# Designing a minibinder against a DUF4871 protein

A lysine on one of the target's strands stands out at this site, because the backbone of the starting binder gathers around it and forms hydrogen bonds with it. The target is a DUF4871 domain-containing protein from Bacillales, possibly a single domain of it, and the binder is a helical miniprotein of 66 residues.

Target sequence: MKFWLPLFGVLLLLAACADDKKEAWQESEFFESGSFRMLGIKDKVGFIYDREILPFTANQPNKYMWHFWGDEDVLKGDIKVTAAFEEEPEQKIEILYDKIGFLSAHNGADYHIPSIMELPQVGMWKLEVYLDDKIFDTIYVEVM

Starting binder: NEEEEDEKGKEIFEKLARQFRKILKSGKNEEDAEALAKTLQKIVLKSAIPQEDFLELLREYKEAYR

Computed backbone of the complex, before any changes:
């Protein structure tokens, strides 16, 4: 009795698809507002930053002017920003905390606040922005 | 007090920014401009001066020496 049982066949490419896929973090978009270049999410949240003028360098503190868009129903409570390094995403550093004051137009935004930011590692960082204890948005920045 | 220190910081920043721009106009002495830029940066960090005022000076610096 001839059993032809072509066995295979093994498209083990599916095993490759079972590989854990860590999406590499991608730096957020740059946009222009009030004649300044900003990193973040246009019309929502960002900070003045221009890599060509003054790069975000590891272990170098710099002042970054954060800008927020929204009315009083959106921009209320506390602002908090935490930073996490791509290779150690569970280790978070708080880089900004303050209470939202009176809104006032500046550079095309509805609220602005300075932060002295310094990050200890070269590479991609995730900045999670919280308003009133709720995640508002996430900004990714490459530190050099 | 804090208001007095901010006024001093702004006054010093403006004075040094004028000196910085004079160096940039010459297109020479880049080492002196760089040293002064570092001083201006330190003043911005310790004062209420907006970062954008310093970034404008750095943009002028890059144009002057490039």
């Amino acid at each position: 009795m001839k059993f032809w049982l072509p066995l295979f066949g093994v498209l083990l490419l599916l095993a490759a698809c079972a590989d854990d896929k860590k999406e590499a973090w991608q730096e957020s978009e740059f946009f222009e507002s009030g004649s300044f270049r900003m990193l973040g999410i246009k019309d929502k949240v960002g900070f003045i930053y221009d890599r060509e003028i003054l790069p975000f360098t590891a272990n170098q503190p710099n002042k970054y002017m954060w800008h927020f868009w929204g009315d009083e129903d959106v921009l209320k409570g506390d602002i908090k920003v935490t930073a996490a390094f791509e290779e150690e995403p569970e280790q978070k550093i708080e880089i900004l905390y303050d209470k939202i004051g009176f809104l006032s137009a500046h550079n095309g935004a509805d609220y602005h606040i300075p932060s002295i930011m310094e990050l200890p590692q070269v590479g991609m960082w995730k900045l999670e922005v919280y308003l009133d204890d709720k995640i508002f948005d996430t900004i990714y920045v490459e530190v050099m | 007090n804090e208001e007095e220190e901010d006024e001093k910081g702004k006054e010093i920043f403006e004075k040094l920014a004028r000196q910085f721009r004079k160096i940039l106009k010459s297109g020479k002495n880049e080492e002196d401009a760089e040293a002064l830029a570092k001083t201006l940066q330190k003043i911005v960090l310790k004062s209420a001066i907006p970062q954008e005022d310093f970034l404008e000076l750095l943009r002028e610096y890059k144009e002057a020496y490039r």

All structures and binding outcomes here are computed predictions, not measurements.

The lysine is target K63, which meets the binder's second helix and the loop after it. The binder's third helix lies across target F36, I48 and M65, on strands, and I53 and L54, in a loop. Each mutant is made from the running best, initially the starting binder, and compared with it.

## Mutant 1: L58M

Where does L58M stand relative to the running best in predicted binding?

Result: Behind it. Binder L58, on the third helix, rests against target I53 and L54, whereas methionine only grazes I53. Methionine is also hydrophobic, but its flexible, unbranched chain seems to fit this patch less snugly.

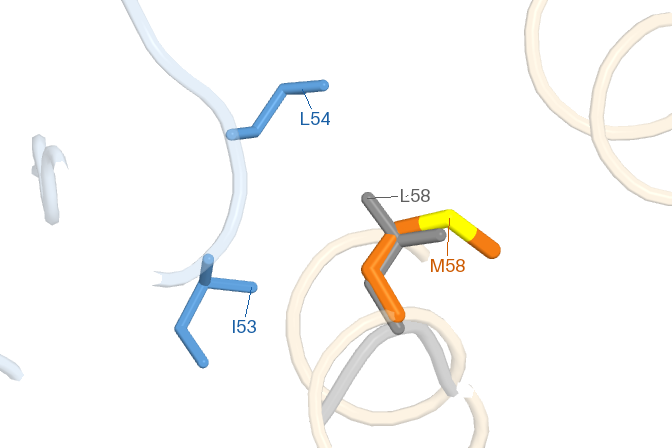
L58M beside target I53 and L54, with the old side chain in gray, the new one in orange and target residues in blue. Each close-up shows one of several predicted models, with close polar atoms joined by dashes; the text goes by what most predictions agree on, which may be fewer bonds.

## Mutant 2: L45S

A colleague expects L45S to bind more poorly than the running best. Does the prediction agree?

Result: Yes, by a wide margin. Binder L45, on the second helix, lies against target N62 and K63, and with serine no reliable bound arrangement emerges. Leucine can cover the carbon-rich parts of polar residues, and serine is probably too small and polar to do so.

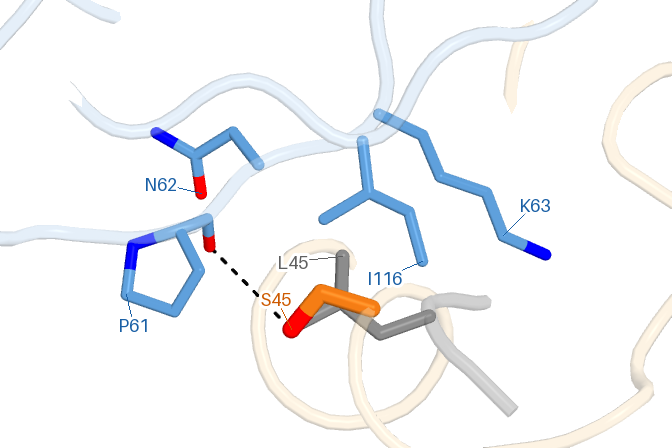
L45S with target P61, N62, K63 and I116.

## Mutant 3: L58Y

If you tried L58Y, what would you anticipate for binding?

Result: A predicted decline. Tyrosine touches target I53 and L54 just as leucine does, so the contacts alone do not explain the drop. A flat ring may match these branched side chains less well.

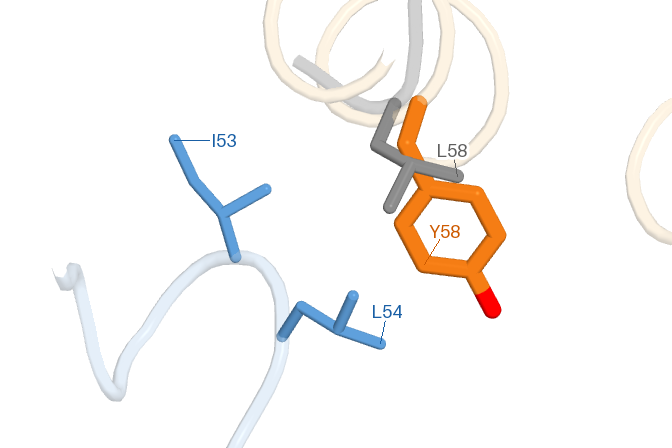
L58Y with target I53 and L54.

## Mutant 4: T39E

Is T39E predicted to lose affinity for the target?

Result: No, computed affinity is about the same. Neither threonine nor glutamate at this second-helix position keeps a lasting contact with the target, which likely explains why the added charge matters little. The running best keeps T39.

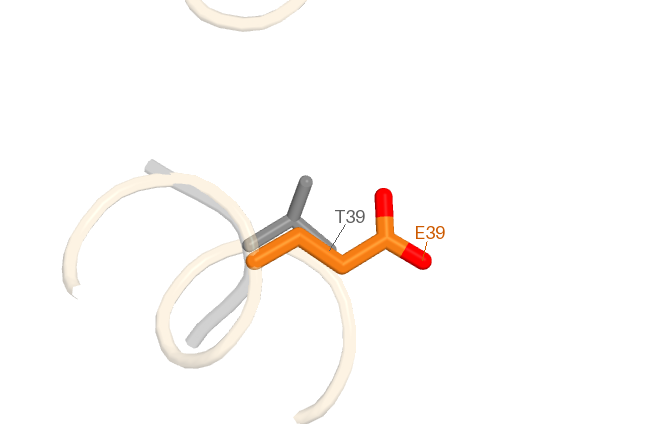
T39E, with no target residue near enough to be drawn.

## Mutant 5: L58H

How would you characterise the impact of L58H on the bound state?

Result: The modelled bound state is greatly destabilised. Leucine's contact with target I53 and L54 gives way to a complex that cannot be placed with confidence. Histidine's ring nitrogens need hydrogen-bond partners, which those hydrocarbon side chains cannot supply, and that is a plausible cause.

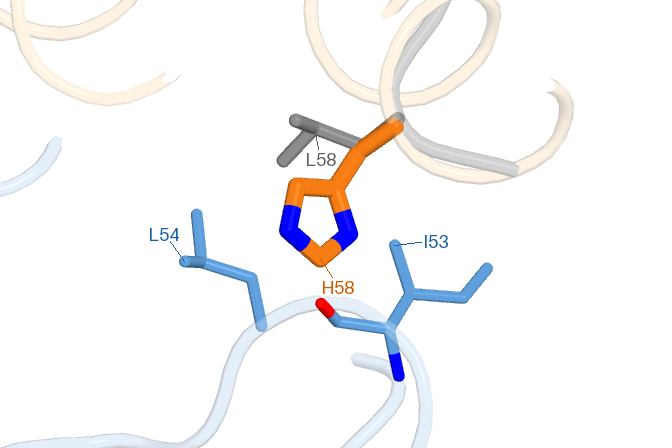
L58H with target I53 and L54.

## Mutant 6: L58E

Which label fits the predicted effect of L58E: beneficial, detrimental or neutral?

Result: Strongly detrimental. The prediction settles on no dependable binding mode. Putting glutamate where leucine meets target I53 and L54 would mean stripping water from a charge with nothing to compensate, so this patch appears to need a nonpolar partner.

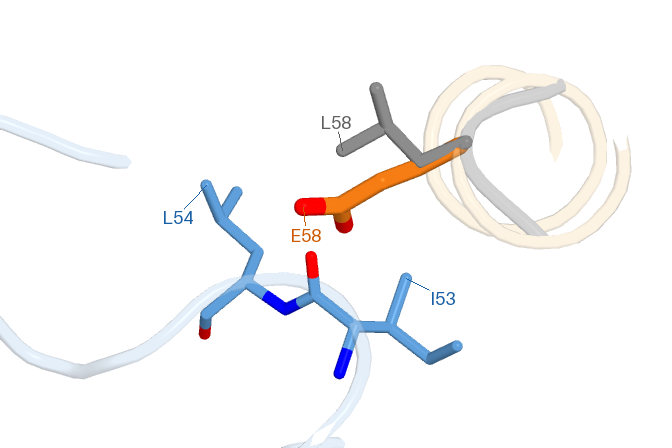
L58E laid onto the earlier design's pose, with target I53 and L54.

## Mutant 7: V44Y

How does V44Y compare with the running best in predicted binding?

Result: It comes out ahead. Binder V44, on the second helix, touches target K63 and hydrogen-bonds to it through its own backbone. Tyrosine keeps both interactions and adds a hydrogen bond to the backbone of K63, which valine's side chain cannot make.

Binder Q51 also shifts its contacts, leaving target K63 to meet I48 and Y64 and bond to the backbone of I48, while binder L55 loses touch with target L54. The gain may come from both the tyrosine and this resettling. V44Y is carried forward.

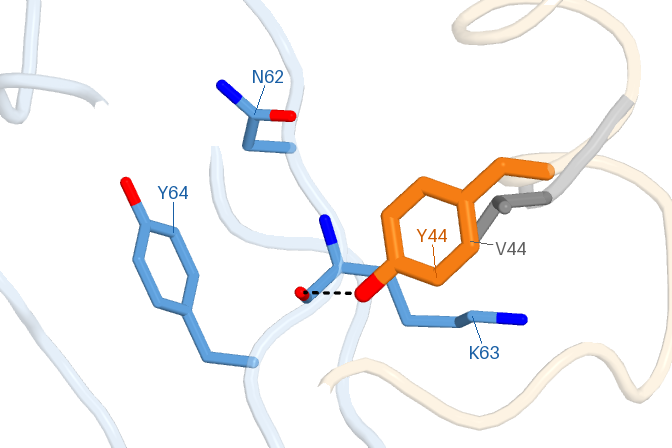
V44Y with target N62, K63 and Y64.

## Mutant 8: E52W

Is a colleague right to expect weaker binding from E52W?

Result: No, predicted binding is comparable. Binder E52, on the third helix, lies against target F36 and I48 and hydrogen-bonds to the loop residues H106 and N107. Tryptophan gives up those bonds but keeps F36 and I48 and also leans on M65 and H106.

Elsewhere, binder Q51 regains target K63 and bonds to its backbone, binder L55 regains target L54, and binder L45 loses K63. Broader packing appears to offset the lost polar bonds. The running best keeps E52.

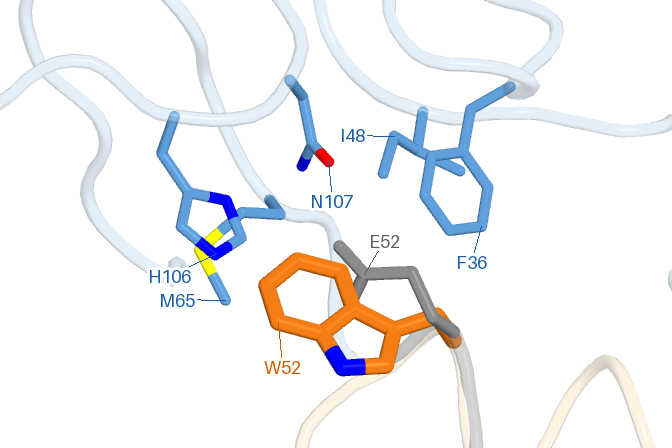
E52W with target F36, I48, M65, H106 and N107.

## Mutant 9: Y44A

What would you expect Y44A to do to binding?

Result: A steep predicted decline. Tyrosine's packing and hydrogen bonds at target K63 are replaced by an uncertain docking. Alanine has the same backbone groups, and valine supports a bound model without a hydroxyl, so the likely problem is too little side chain against the lysine.

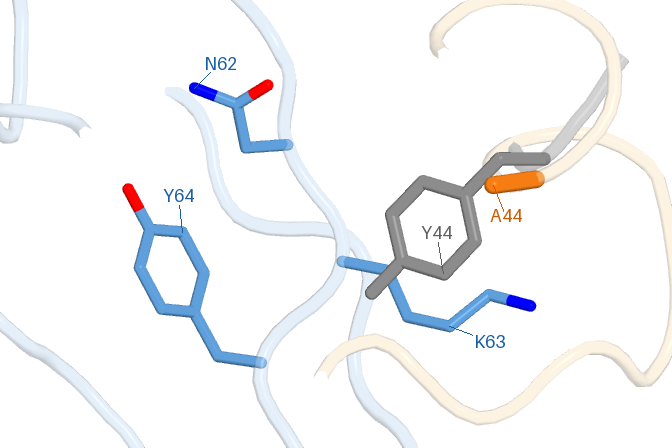
Y44A with target N62, K63 and Y64.

## Mutant 10: A48S

Does A48S lose affinity in the prediction?

Result: No, it gains predicted affinity. Binder position 48 sits in the loop between the second and third helices, and both alanine and serine merely brush target K63. The contacts do not explain the gain, though serine might steady the loop, whose S47 and I49 bond to K63 through their backbones. A48S joins V44Y in the running best.

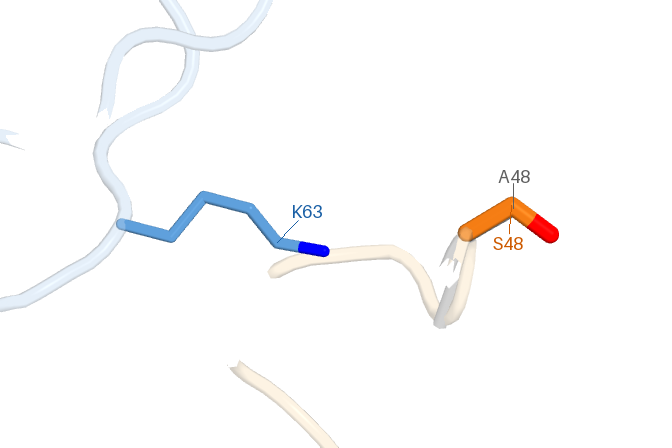
A48S with target K63.

## Mutant 11: L55N

What does L55N do to the modelled bound state?

Result: It destabilises it. Binder L55, on the third helix, now only skims target I48 and I53. Asparagine makes firmer contact with I53, but binder R59 loses its own contact there. A polar amide is probably a poor match for these hydrophobic neighbours, even when it touches them.

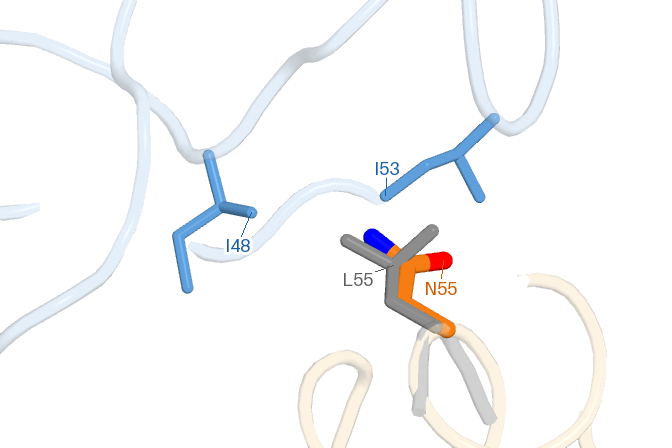
L55N with target I48 and I53.

## Mutant 12: E52D

Is E52D predicted to be beneficial, detrimental or neutral?

Result: Severely detrimental. Binder E52 spans target F36 and I48 to bond with H106 and N107, and the aspartate mutant yields no trustworthy complex. Aspartate has the same charge but is one carbon shorter, so it may miss the loop and leave its charge near hydrophobic residues. Since tryptophan is tolerated, reach and packing seem to matter more than charge.

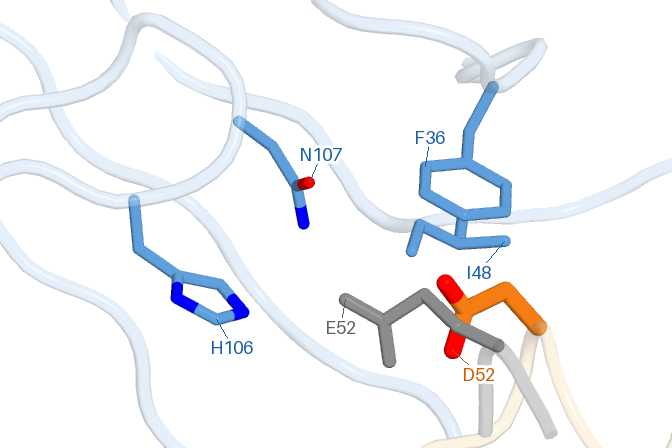
E52D with target F36, I48, H106 and N107.

## Mutant 13: Q51R

Where does Q51R rank against the running best in predicted binding?

Result: Far behind. Binder Q51, near the start of the third helix, nestles against target I48 and Y64 and hydrogen-bonds to the backbones of I48 and M65. With arginine, the binder's placement becomes unreliable. Glutamine's amide both donates and accepts hydrogen bonds, while arginine's longer, charged side chain only donates and probably cannot fit the same way.

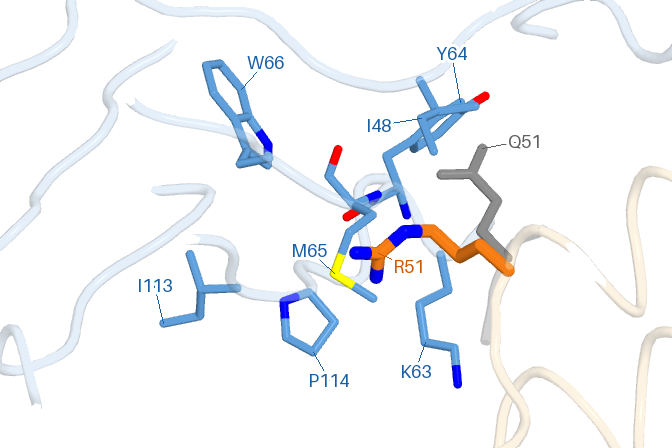
Q51R laid onto the earlier design's pose, with target residues including I48, K63, Y64 and M65.

## Mutant 14: L58E

The running best now carries V44Y/A48S. Is a colleague right that adding L58E should weaken binding?

Result: Yes, predicted binding is much poorer. Leucine still meets target I53 and L54, and glutamate again leaves no convincing bound model. The improvements around target K63 apparently cannot make up for a charge on this hydrophobic patch.

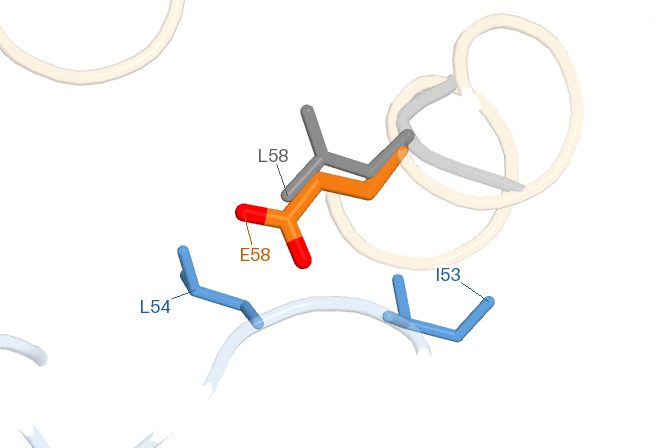
L58E laid onto the earlier design's pose, with target I53 and L54.

## Mutant 15: L55I

What outcome for binding would you anticipate from L55I?

Result: A predicted improvement. Where leucine lightly touches target I48 and I53, isoleucine settles against F36. Binder R59, one helical turn along, also gains contact with F36 and a hydrogen bond to the backbone of target S35. Isoleucine is as hydrophobic as leucine but branches closer to the backbone, a shape that seems to seat the helix better against the aromatic ring. L55I is carried forward.

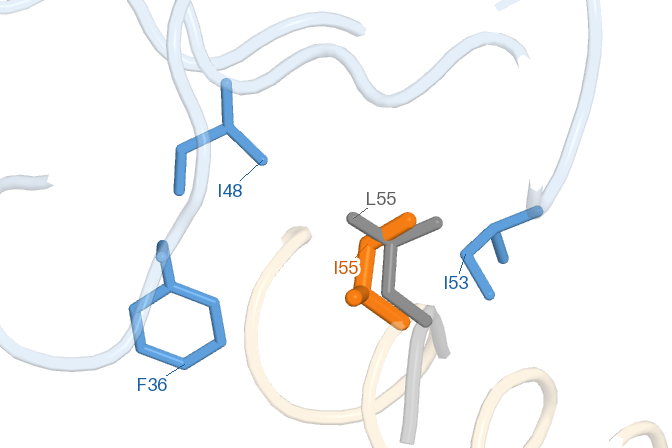
L55I with target F36, I48 and I53.

## Mutant 16: Q51I

Is Q51I expected to lose affinity for the target?

Result: Yes, much predicted affinity is lost. Isoleucine keeps glutamine's contacts with target I48 and Y64 and adds K63, but its side chain cannot bond to the backbones of I48 and M65.

Binder Y44 gains a hydrogen bond to target N62, binder E52 reaches target M65, and binder F54 meets target L54. Meanwhile, binder L45 loses target P61 and K63, and binder R59 loses target F36. The new contacts apparently fall well short of replacing the amide's bonds and the lost packing.

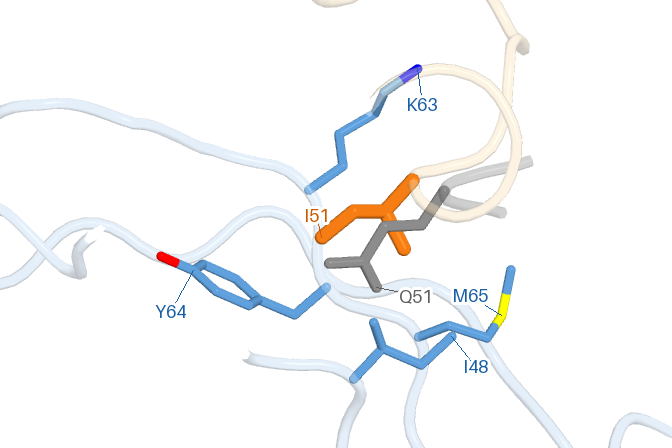
Q51I with target I48, K63, Y64 and M65.

## Mutant 17: Q51M

How does Q51M affect the bound state?

Result: The computed bound state is heavily destabilised. Methionine is close to glutamine in size and still lies against target I48 and Y64, but the hydrogen bonds to the target backbone disappear. Binder I55 gains target I53, while binder E52 loses target I48 and binder R59 loses target F36. Together with arginine and isoleucine, this suggests that the position depends on a well-placed amide.

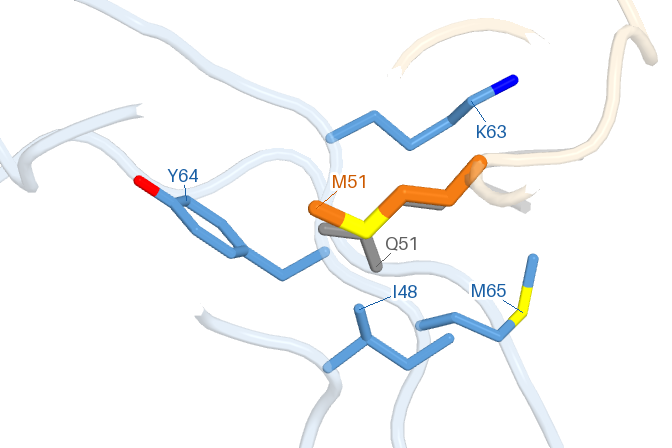
Q51M with target I48, K63, Y64 and M65.

## Mutant 18: E56Q

Would you label the predicted effect of E56Q beneficial, detrimental or neutral?

Result: Neutral. Binder E56, on the third helix, has only a glancing contact with target F36, and glutamine has no persistent one. The charge at this edge of the interface seems to matter little, and E56 stays.

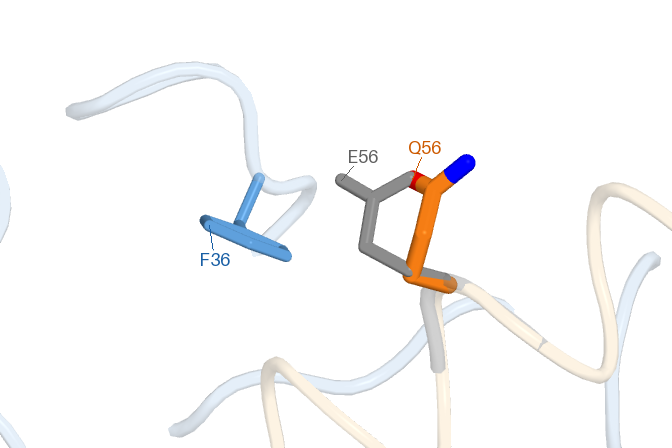
E56Q with target F36.

## What the target wants

The best design overall carries V44Y/A48S/L55I. Its predicted binding is far better than that of the starting binder, and its interface is modelled with confidence.

Final binder: NEEEEDEKGKEIFEKLARQFRKILKSGKNEEDAEALAKTLQKIYLKSSIPQEDFIELLREYKEAYR

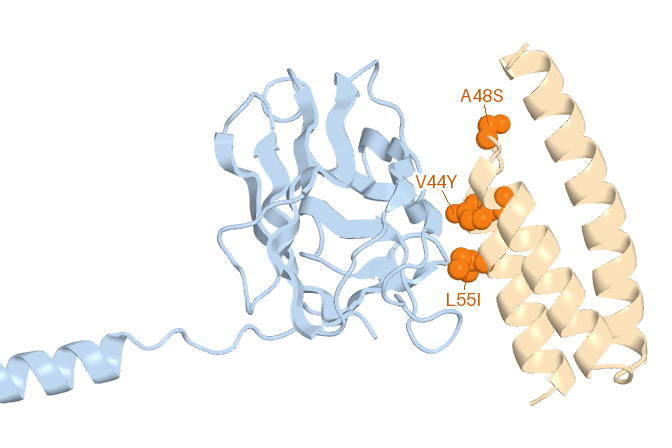
The whole final complex, with the target in pale blue, the binder in pale orange and the side chains that differ from the start as orange spheres.

Around target K63, the predictions favor substantial side chains at binder positions 44 and 45: tyrosine to cover the lysine and bond to its backbone, and leucine to lie across target P61, N62 and K63. The backbones of binder Y44, S47 and I49 also hold K63. Serine is preferred to alanine at binder position 48, for reasons that remain unclear.

On the binder's third helix, they favor glutamine at 51, bonded to the backbones of target I48 and M65. Position 52 needs reach across target F36 and I48 to H106, which glutamate or tryptophan provides. Isoleucine at 55 suits target F36, and leucine at 58 suits target I53 and L54. Binder R59 and K62 bond to the backbones of target S35 and E52 respectively, though neither is tested by substitution.

The predictions argue against very small side chains at binder positions 44 and 45, replacing the amide at 51, shortening 52, and placing polar or charged groups at 55 or 58. Even methionine and tyrosine fall short at 58, while binder positions 39 and 56 tolerate the changes in charge tried there.